# Nanobody interface with anaerobic ribonucleoside-triphosphate reductase-activating protein

The target is a bacterial anaerobic ribonucleoside-triphosphate reductase-activating protein.

Target sequence: MHYIGLSTCDTANGPGVRVSLFCSGCTLHCKGCFNPESWDFEAGKPFTDETLATLVKELEEPYVEGLSLLGGDPLEPRNESEVLRIVKTVREKFGSSKSIWLWTGRKHEKVADSPVLEYVDVLVDGPFIEHLKVKEKGVWYGSSNQRVIRLADVRKDAPCGE

Starting nanobody, numbered sequentially along the chain: EVQLVESGGGLVQPGGSLRLSCAASGFTSDFKIAAWFRQAPGKEREGVSGILLTIGRTYYADSVKGRFTISSDNAKNTVYLQMNSLRPEDTAVYYCARAYWFGHGSSGEGAMDYWGKGTLVTVSS

A model of the two together, with the target as the first chain:
């Protein structure tokens, strides 16, 4: 697996301060003004054991609320085995003290059996659809067809559909 | 109110260089994407270059790779396009754009939230 970036103090992609991993690669046919090769599975740097060690170390900081997985699509079949290793490692080390958020262009119904989702607290699913684009601030999606799905009950009293 | 102001356009000879600037003001949330588009006379507007502001990842159209460089100065809320080895076919109105959303499909013209008014670049001998 490759990644196009790792942010260790991200406030833009999920609640609180997060460590955000921007995975490379997407097979969904997005029409962009930019070269599609930017979503290449080989774009950026290879994800290594050193990269994982850095990600874990940055998550140890008390001000970091959790891990965000986004970029291309973390649930691409070519990414899935390494993403599974990452979320397992994070869950094993931190339990529920660090949340795991994941963005995918796929609908939850199409990826419901992914083993990655057993370790994810919040899934933001669905493709961006231009004519459904929202200008609403404070939401974690770009178009109204996308959903914020709480996959694990981190708190029994957490409201549905926050 | 959000405003994007381009500057640095003008007349240049083939093989010359220009640096475009795009200053952003009046925003209340951080943008995730900044991009440059261009529209030549009689043609559709096309993407030139973009930057994912969160991590500094850059993108280029094939027609400008190796000649153009996008960069950002987050302290000044300004994005630049350095254009080198300019050709007559680079003649266009250049627009900057910004978006609040990064995700699947977010690099398209339709994903942009705000646009500048454009700056003219003319490349001729």
């Amino acid at each position: 697996m490759h990644y196009i970036g790792l942010s260790t103090c991200d406030t833009a992609n999920g609640p609180g301060v997060r460590v955000s991993l921007f995975c490379s690669g997407c097979t969904l046919h997005c029409k962009g003004c930019f070269n599609p090769e930017s979503w290449d599975f080989e774009a950026g740097k290879p994800f290594t054991d050193e990269t994982l060690a850095t990600l874990v170390k940055e998550l140890e900081e008390p001000y970091v609320e959790g891990l965000s997985l986004l970029g291309g699509d973390p649930l691409e079949p070519r990414n899935e085995s390494e993403v599974l290793r990452i979320v397992k490692t994070v869950r094993e080390k931190f339990g529920s003290s660090k949340s795991i958020w994941l963005w995918t262009g796929r609908k939850h119904e199409k990826v419901a059996d992914s083993p990655v989702l057993e370790y994810v607290d919040v899934l933001v699913d669905g493709p961006f659809i231009e004519h459904l684009k929202v200008k609403e601030k404070g939401v974690w999606y770009g178009s109204s067809n996308q959903r914020v799905i709480r996959l694990a009950d981190v708190r029994k009293d957490a409201p549905c559909g926050e | 109110e959000v405003q994007l102001v381009e500057s640095g356009g003008g007349l240049v000879q083939p093989g010359g260089s220009l640096r475009l600037s795009c200053a952003a003001s009046g925003f209340t949330s951080d943008f995730k994407i900044a991009a440059w588009f261009r529209q030549a006379p009689g043609k559709e507007r096309e993407g030139v270059s973009g930057i994912l502001l969160t991590i500094g990842r850059t993108y280029y159209a094939d027609s400008v790779k190796g000649r153009f460089t996008i960069s950002s100065d987050n302290a000044k809320n300004t994005v630049y396009l350095q254009m080198n080895s300019l050709r007559p076919e680079d003649t266009a109105v250049y627009y900057c754009a910004r978006a609040y959303w990064f995700g699947h499909g977010s690099s398209g013209e339709g994903a942009m939230d705000y646009w500048g008014k454009g700056t003219l670049v003319t490349v001729s001998s």

Every structure and binding outcome here comes from computation, not from experiment.

## The loops facing target F22, F34 and K137

The first variant combines G50->R in CDR2 with E109->N in CDR3. Next to the starting design, it is predicted to bind about equally well. Binder G50 only grazes target F34 and binder E109 has no steady partner, so there may be little to lose. The new side chains cannot be placed reliably, and the starting design remains the incumbent, the design on which further variants are built.

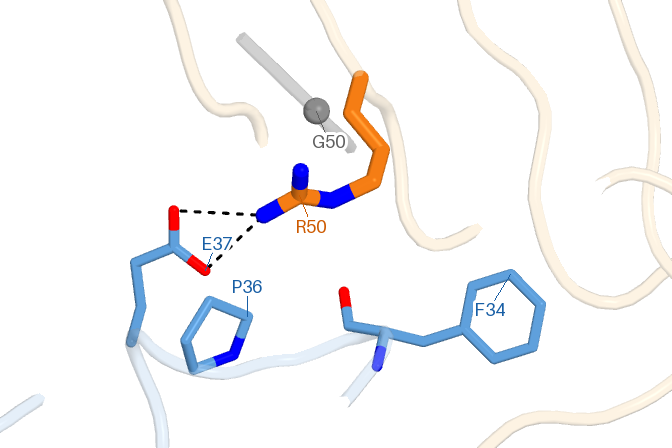
G50->R near target F34, P36 and E37, with the old side chain gray, the new one orange and target residues blue. In every panel, a dashed line is a polar contact in that particular model; some don't hold up in repeat predictions, and the text doesn't count them.

Carrying I55->R and R57->Y in CDR2, the binder is predicted to bind worse than the incumbent. Binder I55 rests against target G5, S7 and F22, and binder R57 against target I4. The variant's geometry is uncertain, but a charged arginine plausibly suits the F22 surface less well than isoleucine does.

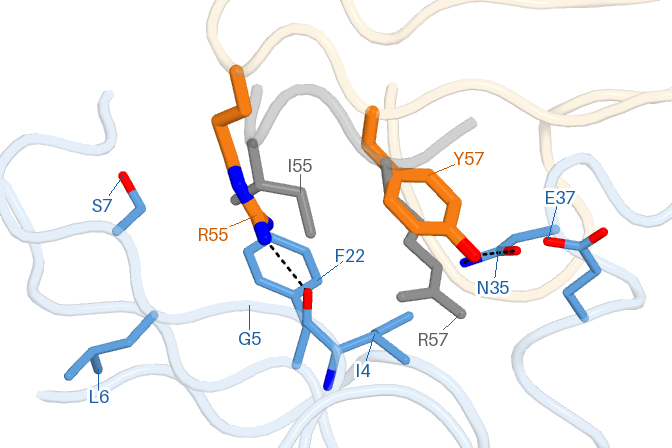
I55->R and R57->Y near target I4, G5, S7 and F22.

Versus the incumbent, the variant with A35->V in CDR1 and Y100->D and W101->V in CDR3 is probably the weaker binder, as modelled. Binder A35 skims target F34, Y100 leans on target K137, and W101 nests among target W103, F128, W140, Y141 and G142. Valine is unlikely to fill that aromatic pocket, although no dependable structure or single replacement confirms this as the cause.

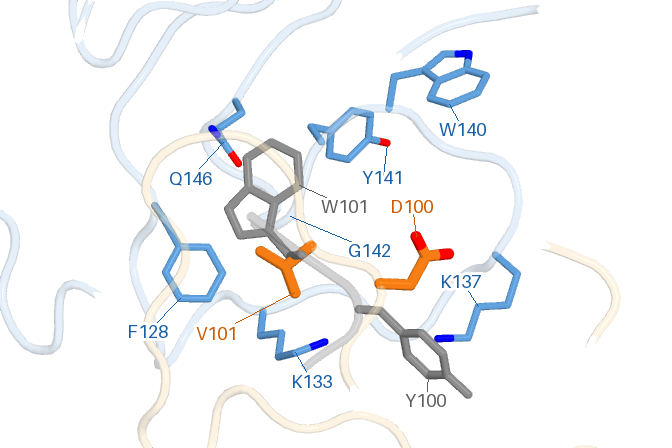
W101->V and Y100->D near target F128, K137, W140 and Y141.

Under T54->H in CDR2 with G103->D and G108->N in CDR3, the interface is expected to weaken. Binder T54 touches target F22, G103 has no lasting contact, and G108 brushes target G32 and C33. The new arrangement is unresolved; larger side chains may crowd the site or restrict a loop shape that glycine allows.

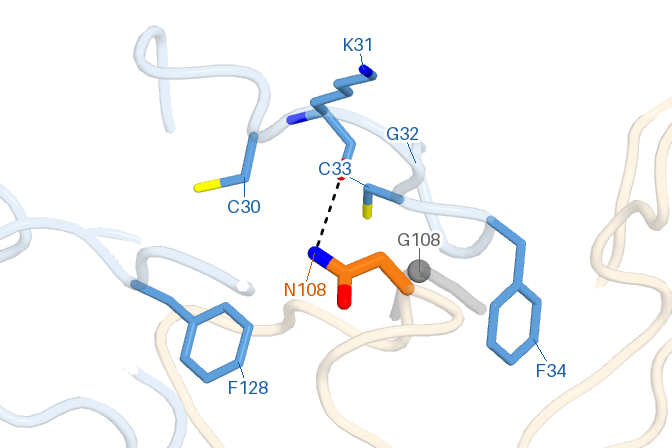
G108->N beside the target stretch from C30 to F34.

For S29->R, R57->K and G105->S, one in each CDR, the takeaway is that predicted binding deteriorates. Binder R57 meets target I4, while S29 has only glancing contact with target K137, as G105 does with target C30 and F128. Arginine near that lysine could be repelled, but the variant has no trustworthy model to show it.

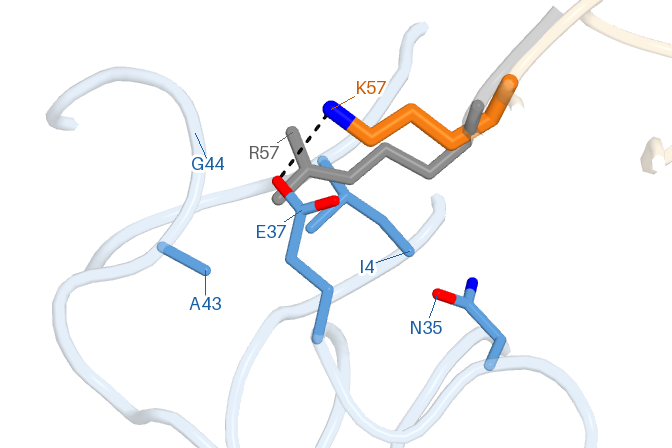
R57->K near target I4, N35 and E37.

The variant with G50->R in CDR2 and Y100->F in CDR3 underperforms the incumbent in computed binding. The original residues lie by target F34 and K137 respectively, and their successors' positions are unclear. Since G50->R is tolerated alongside E109->N, suspicion falls on the lost tyrosine hydroxyl, though the contacts show no hydrogen bond for it.

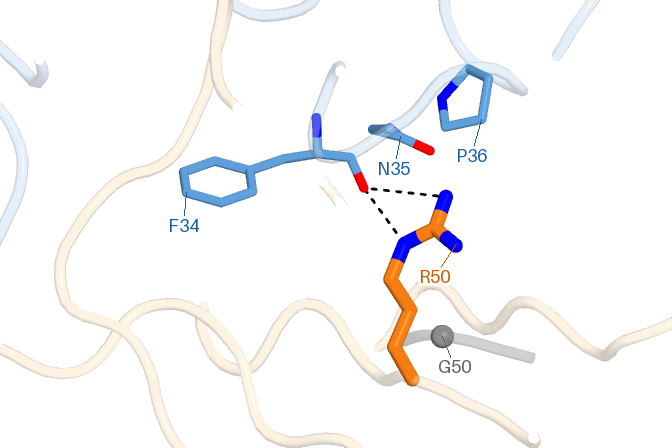
G50->R near target F34, N35 and P36.

## Binder position 57 and the surrounding loops

Next to the incumbent, the R57->E variant is predicted to bind about equally well. Binder R57 lies against target I4, and where the glutamate settles is unknown. Tolerance of a charge reversal suggests that the positive charge matters little here. The starting design stays in place.

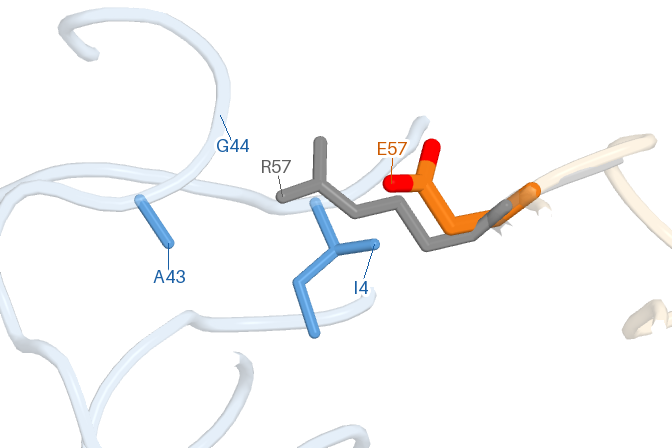
R57->E near target I4, A43 and G44.

Carrying R57->Y in CDR2 and F102->E in CDR3, the binder is predicted to bind far better than the incumbent. Binder Y57 keeps the contact with target I4 and adds a hydrogen bond to target E37. Where binder F102 lies against target F22, L70 and G71, E102 retains F22 and hydrogen-bonds to target N13. Binder K32 also gains a bond to N13, while binder L52 leaves F22.

Each new side chain seems to pair packing with a polar group that finds a partner, but their contributions cannot be separated. Both are carried forward in the new incumbent.

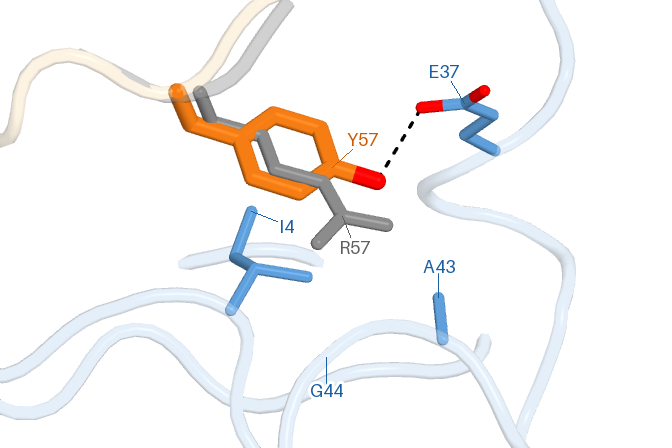
R57->Y near target I4 and E37.

Versus this incumbent, the variant with I55->R and Y57->F in CDR2 and G108->A in CDR3 is expected to be much the weaker binder. Binder I55 covers target I4, G5 and F22, Y57 bonds to target E37, and G108 just reaches target G32 and C33. No reliable structure emerges. Phenylalanine lacks the hydroxyl for that bond, and arginine again brings charge to a largely nonpolar patch, so either could contribute.

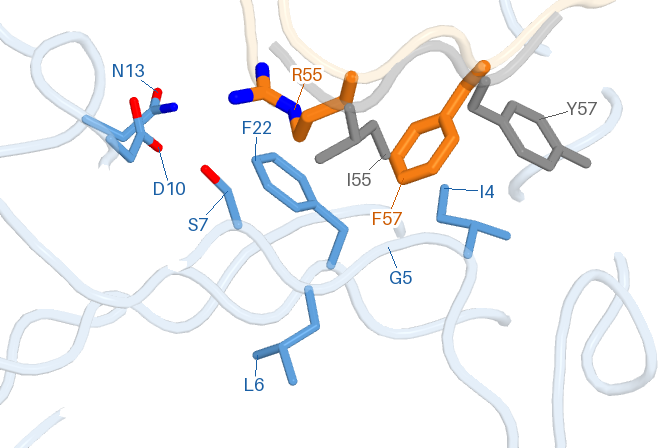
I55->R and Y57->F near target I4, G5 and F22.

Under Y57->N in CDR2 with S107->K and G108->L in CDR3, the modelled interface becomes far weaker. In the incumbent, Y57 engages target I4 and E37, and S107 sits against target F34. The new contacts are uncertain, but asparagine may be too small to stand in for tyrosine, and leucine too bulky beside target G32 and C33.

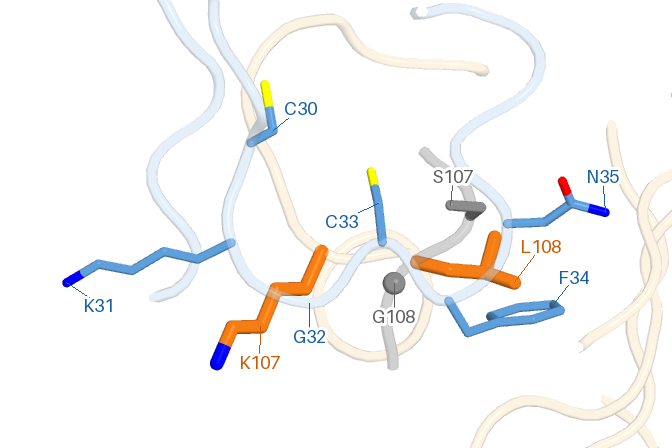
S107->K and G108->L laid onto the earlier design's pose, near target G32, C33 and F34.

For Y59->T in CDR2 with Y100->W and D113->Y in CDR3, computed binding deteriorates sharply. Binder Y59 lies across target F34 and N35, Y100 meets target K137, and D113 forms a salt bridge with target K133. Losing the ring at 59 or the salt bridge could be costly, though the variant cannot be positioned well enough to tell.

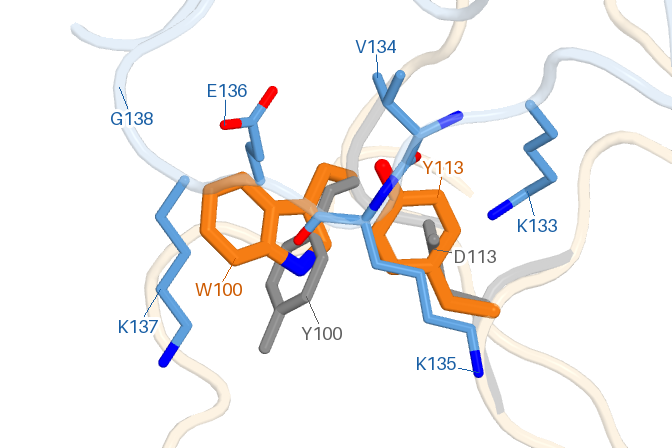
D113->Y and Y100->W laid onto the earlier design's pose, along target K133 to G138.

## CDR3 and the target surfaces around S38 and K133

The variant with T54->V in CDR2 and S107->R in CDR3 outperforms the incumbent in predicted binding. Binder V54 keeps threonine's contact with target F22 and adds target D10. Binder R107 trades serine's contact with target F34 for packing against C33 and a hydrogen bond to S38. The backbone of binder G110 gains a bond to target E130, while binder Y57 loses its bond to target E37, which therefore seems dispensable.

Valine's nonpolar surface and arginine's reach may both help. This variant becomes the incumbent.

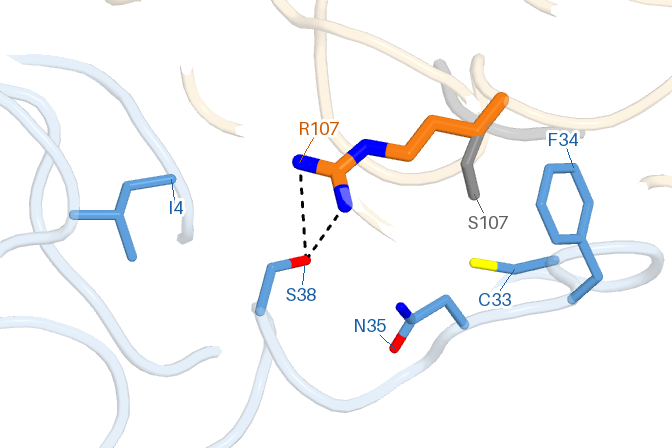
S107->R near target C33, F34 and S38.

Next to the incumbent, the CDR3 variant with G108->V, M112->Q and D113->E is predicted to bind far worse. Binder G108 and M112 only skim target G32 and K133 respectively. Binder D113 pairs with K133 and holds target K135 through packing and a backbone hydrogen bond. Glutamate keeps the charge but lengthens the side chain, and branched valine may strain the loop. Without a credible structure, the cause stays open.

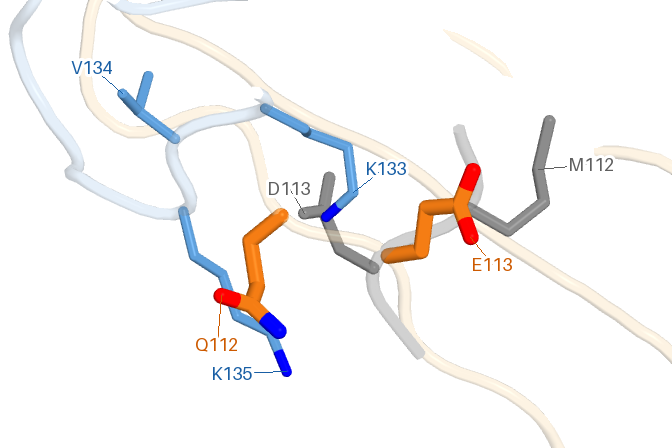
D113->E and M112->Q laid onto the earlier design's pose, near target K133, V134 and K135.

Carrying H104->P in CDR3, the binder is expected to bind better than the incumbent. Histidine contacts target C26, L28 and C30, whereas proline keeps C26 and meets W39 and G72. Binder Y100 loses its contact with target K137. As the sole replacement, proline earns the credit, perhaps because its compact ring fits this surface or steadies the loop. It is carried forward.

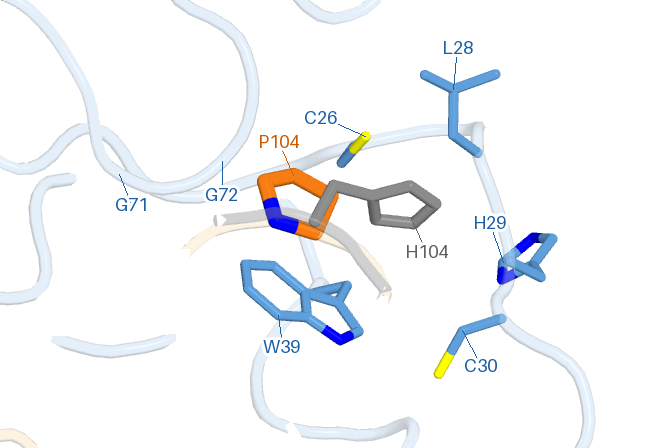
H104->P among target C26, L28, C30, W39 and G72.

Versus the incumbent, the variant with T28->E in CDR1 and S106->A and D113->W in CDR3 is probably the stronger binder, as computed. At binder position 28, a hydrogen bond to target K137 becomes a salt bridge. Position 106 shifts its faint contact from target F128 to C30 and W39. Binder W113 gives up aspartate's salt bridge and its contacts with target K135, but spreads over target F128, K133, V134 and G142 and hydrogen-bonds to the V134 backbone.

The backbones of binder G110 and M112 now bond to K133, and binder E102 regains a bond to target N13 that has lapsed along the way. Broad packing and backbone bonds may outweigh the lost ion pair, though no replacement is tested alone. All three are kept.

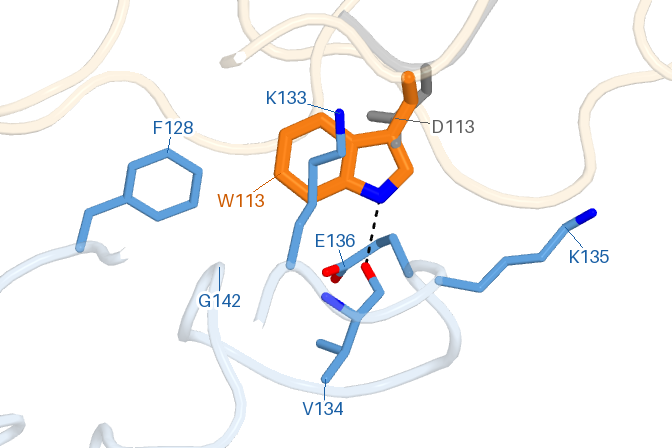
D113->W near target F128, K133, V134 and G142.

## The whole interface

The best design carries T28->E, T54->V, R57->Y, F102->E, H104->P, S106->A, S107->R and D113->W. It is predicted to bind far better than the start, and its interface is modelled with confidence.

Final sequence: EVQLVESGGGLVQPGGSLRLSCAASGFESDFKIAAWFRQAPGKEREGVSGILLVIGYTYYADSVKGRFTISSDNAKNTVYLQMNSLRPEDTAVYYCARAYWEGPGARGEGAMWYWGKGTLVTVSS

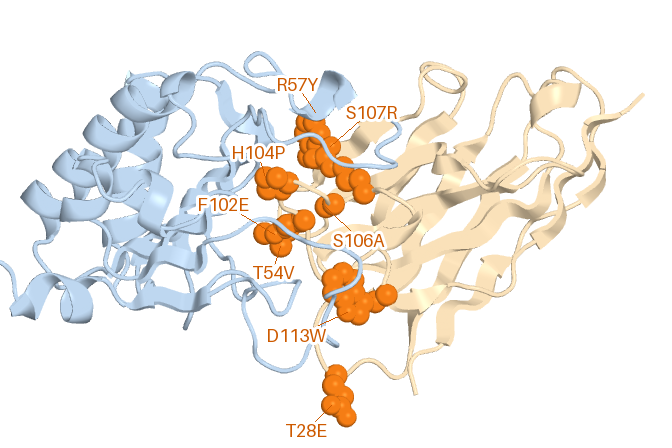
The final complex, with the target pale blue, the binder pale orange and side chains that differ from the start as orange spheres.

In CDR2, the predictions favor aliphatic side chains at binder positions 54 and 55 against target F22, and tyrosines at 57 and 59 against target I4 and F34. In CDR3, they favor tryptophans at 101 and 113 around target F128 and G142, and proline at 104, the only gain traced to a single replacement. Charged side chains appear useful where they have partners: binder E28 with target K137, binder K32 and E102 with target N13, and binder R107 with target S38.

The predictions disfavor variants that put arginine at binder position 55, shrink Y59 or W101, or replace Y100 or G108. Each of these occurs only alongside other replacements, so they are changes to avoid on suspicion rather than established causes.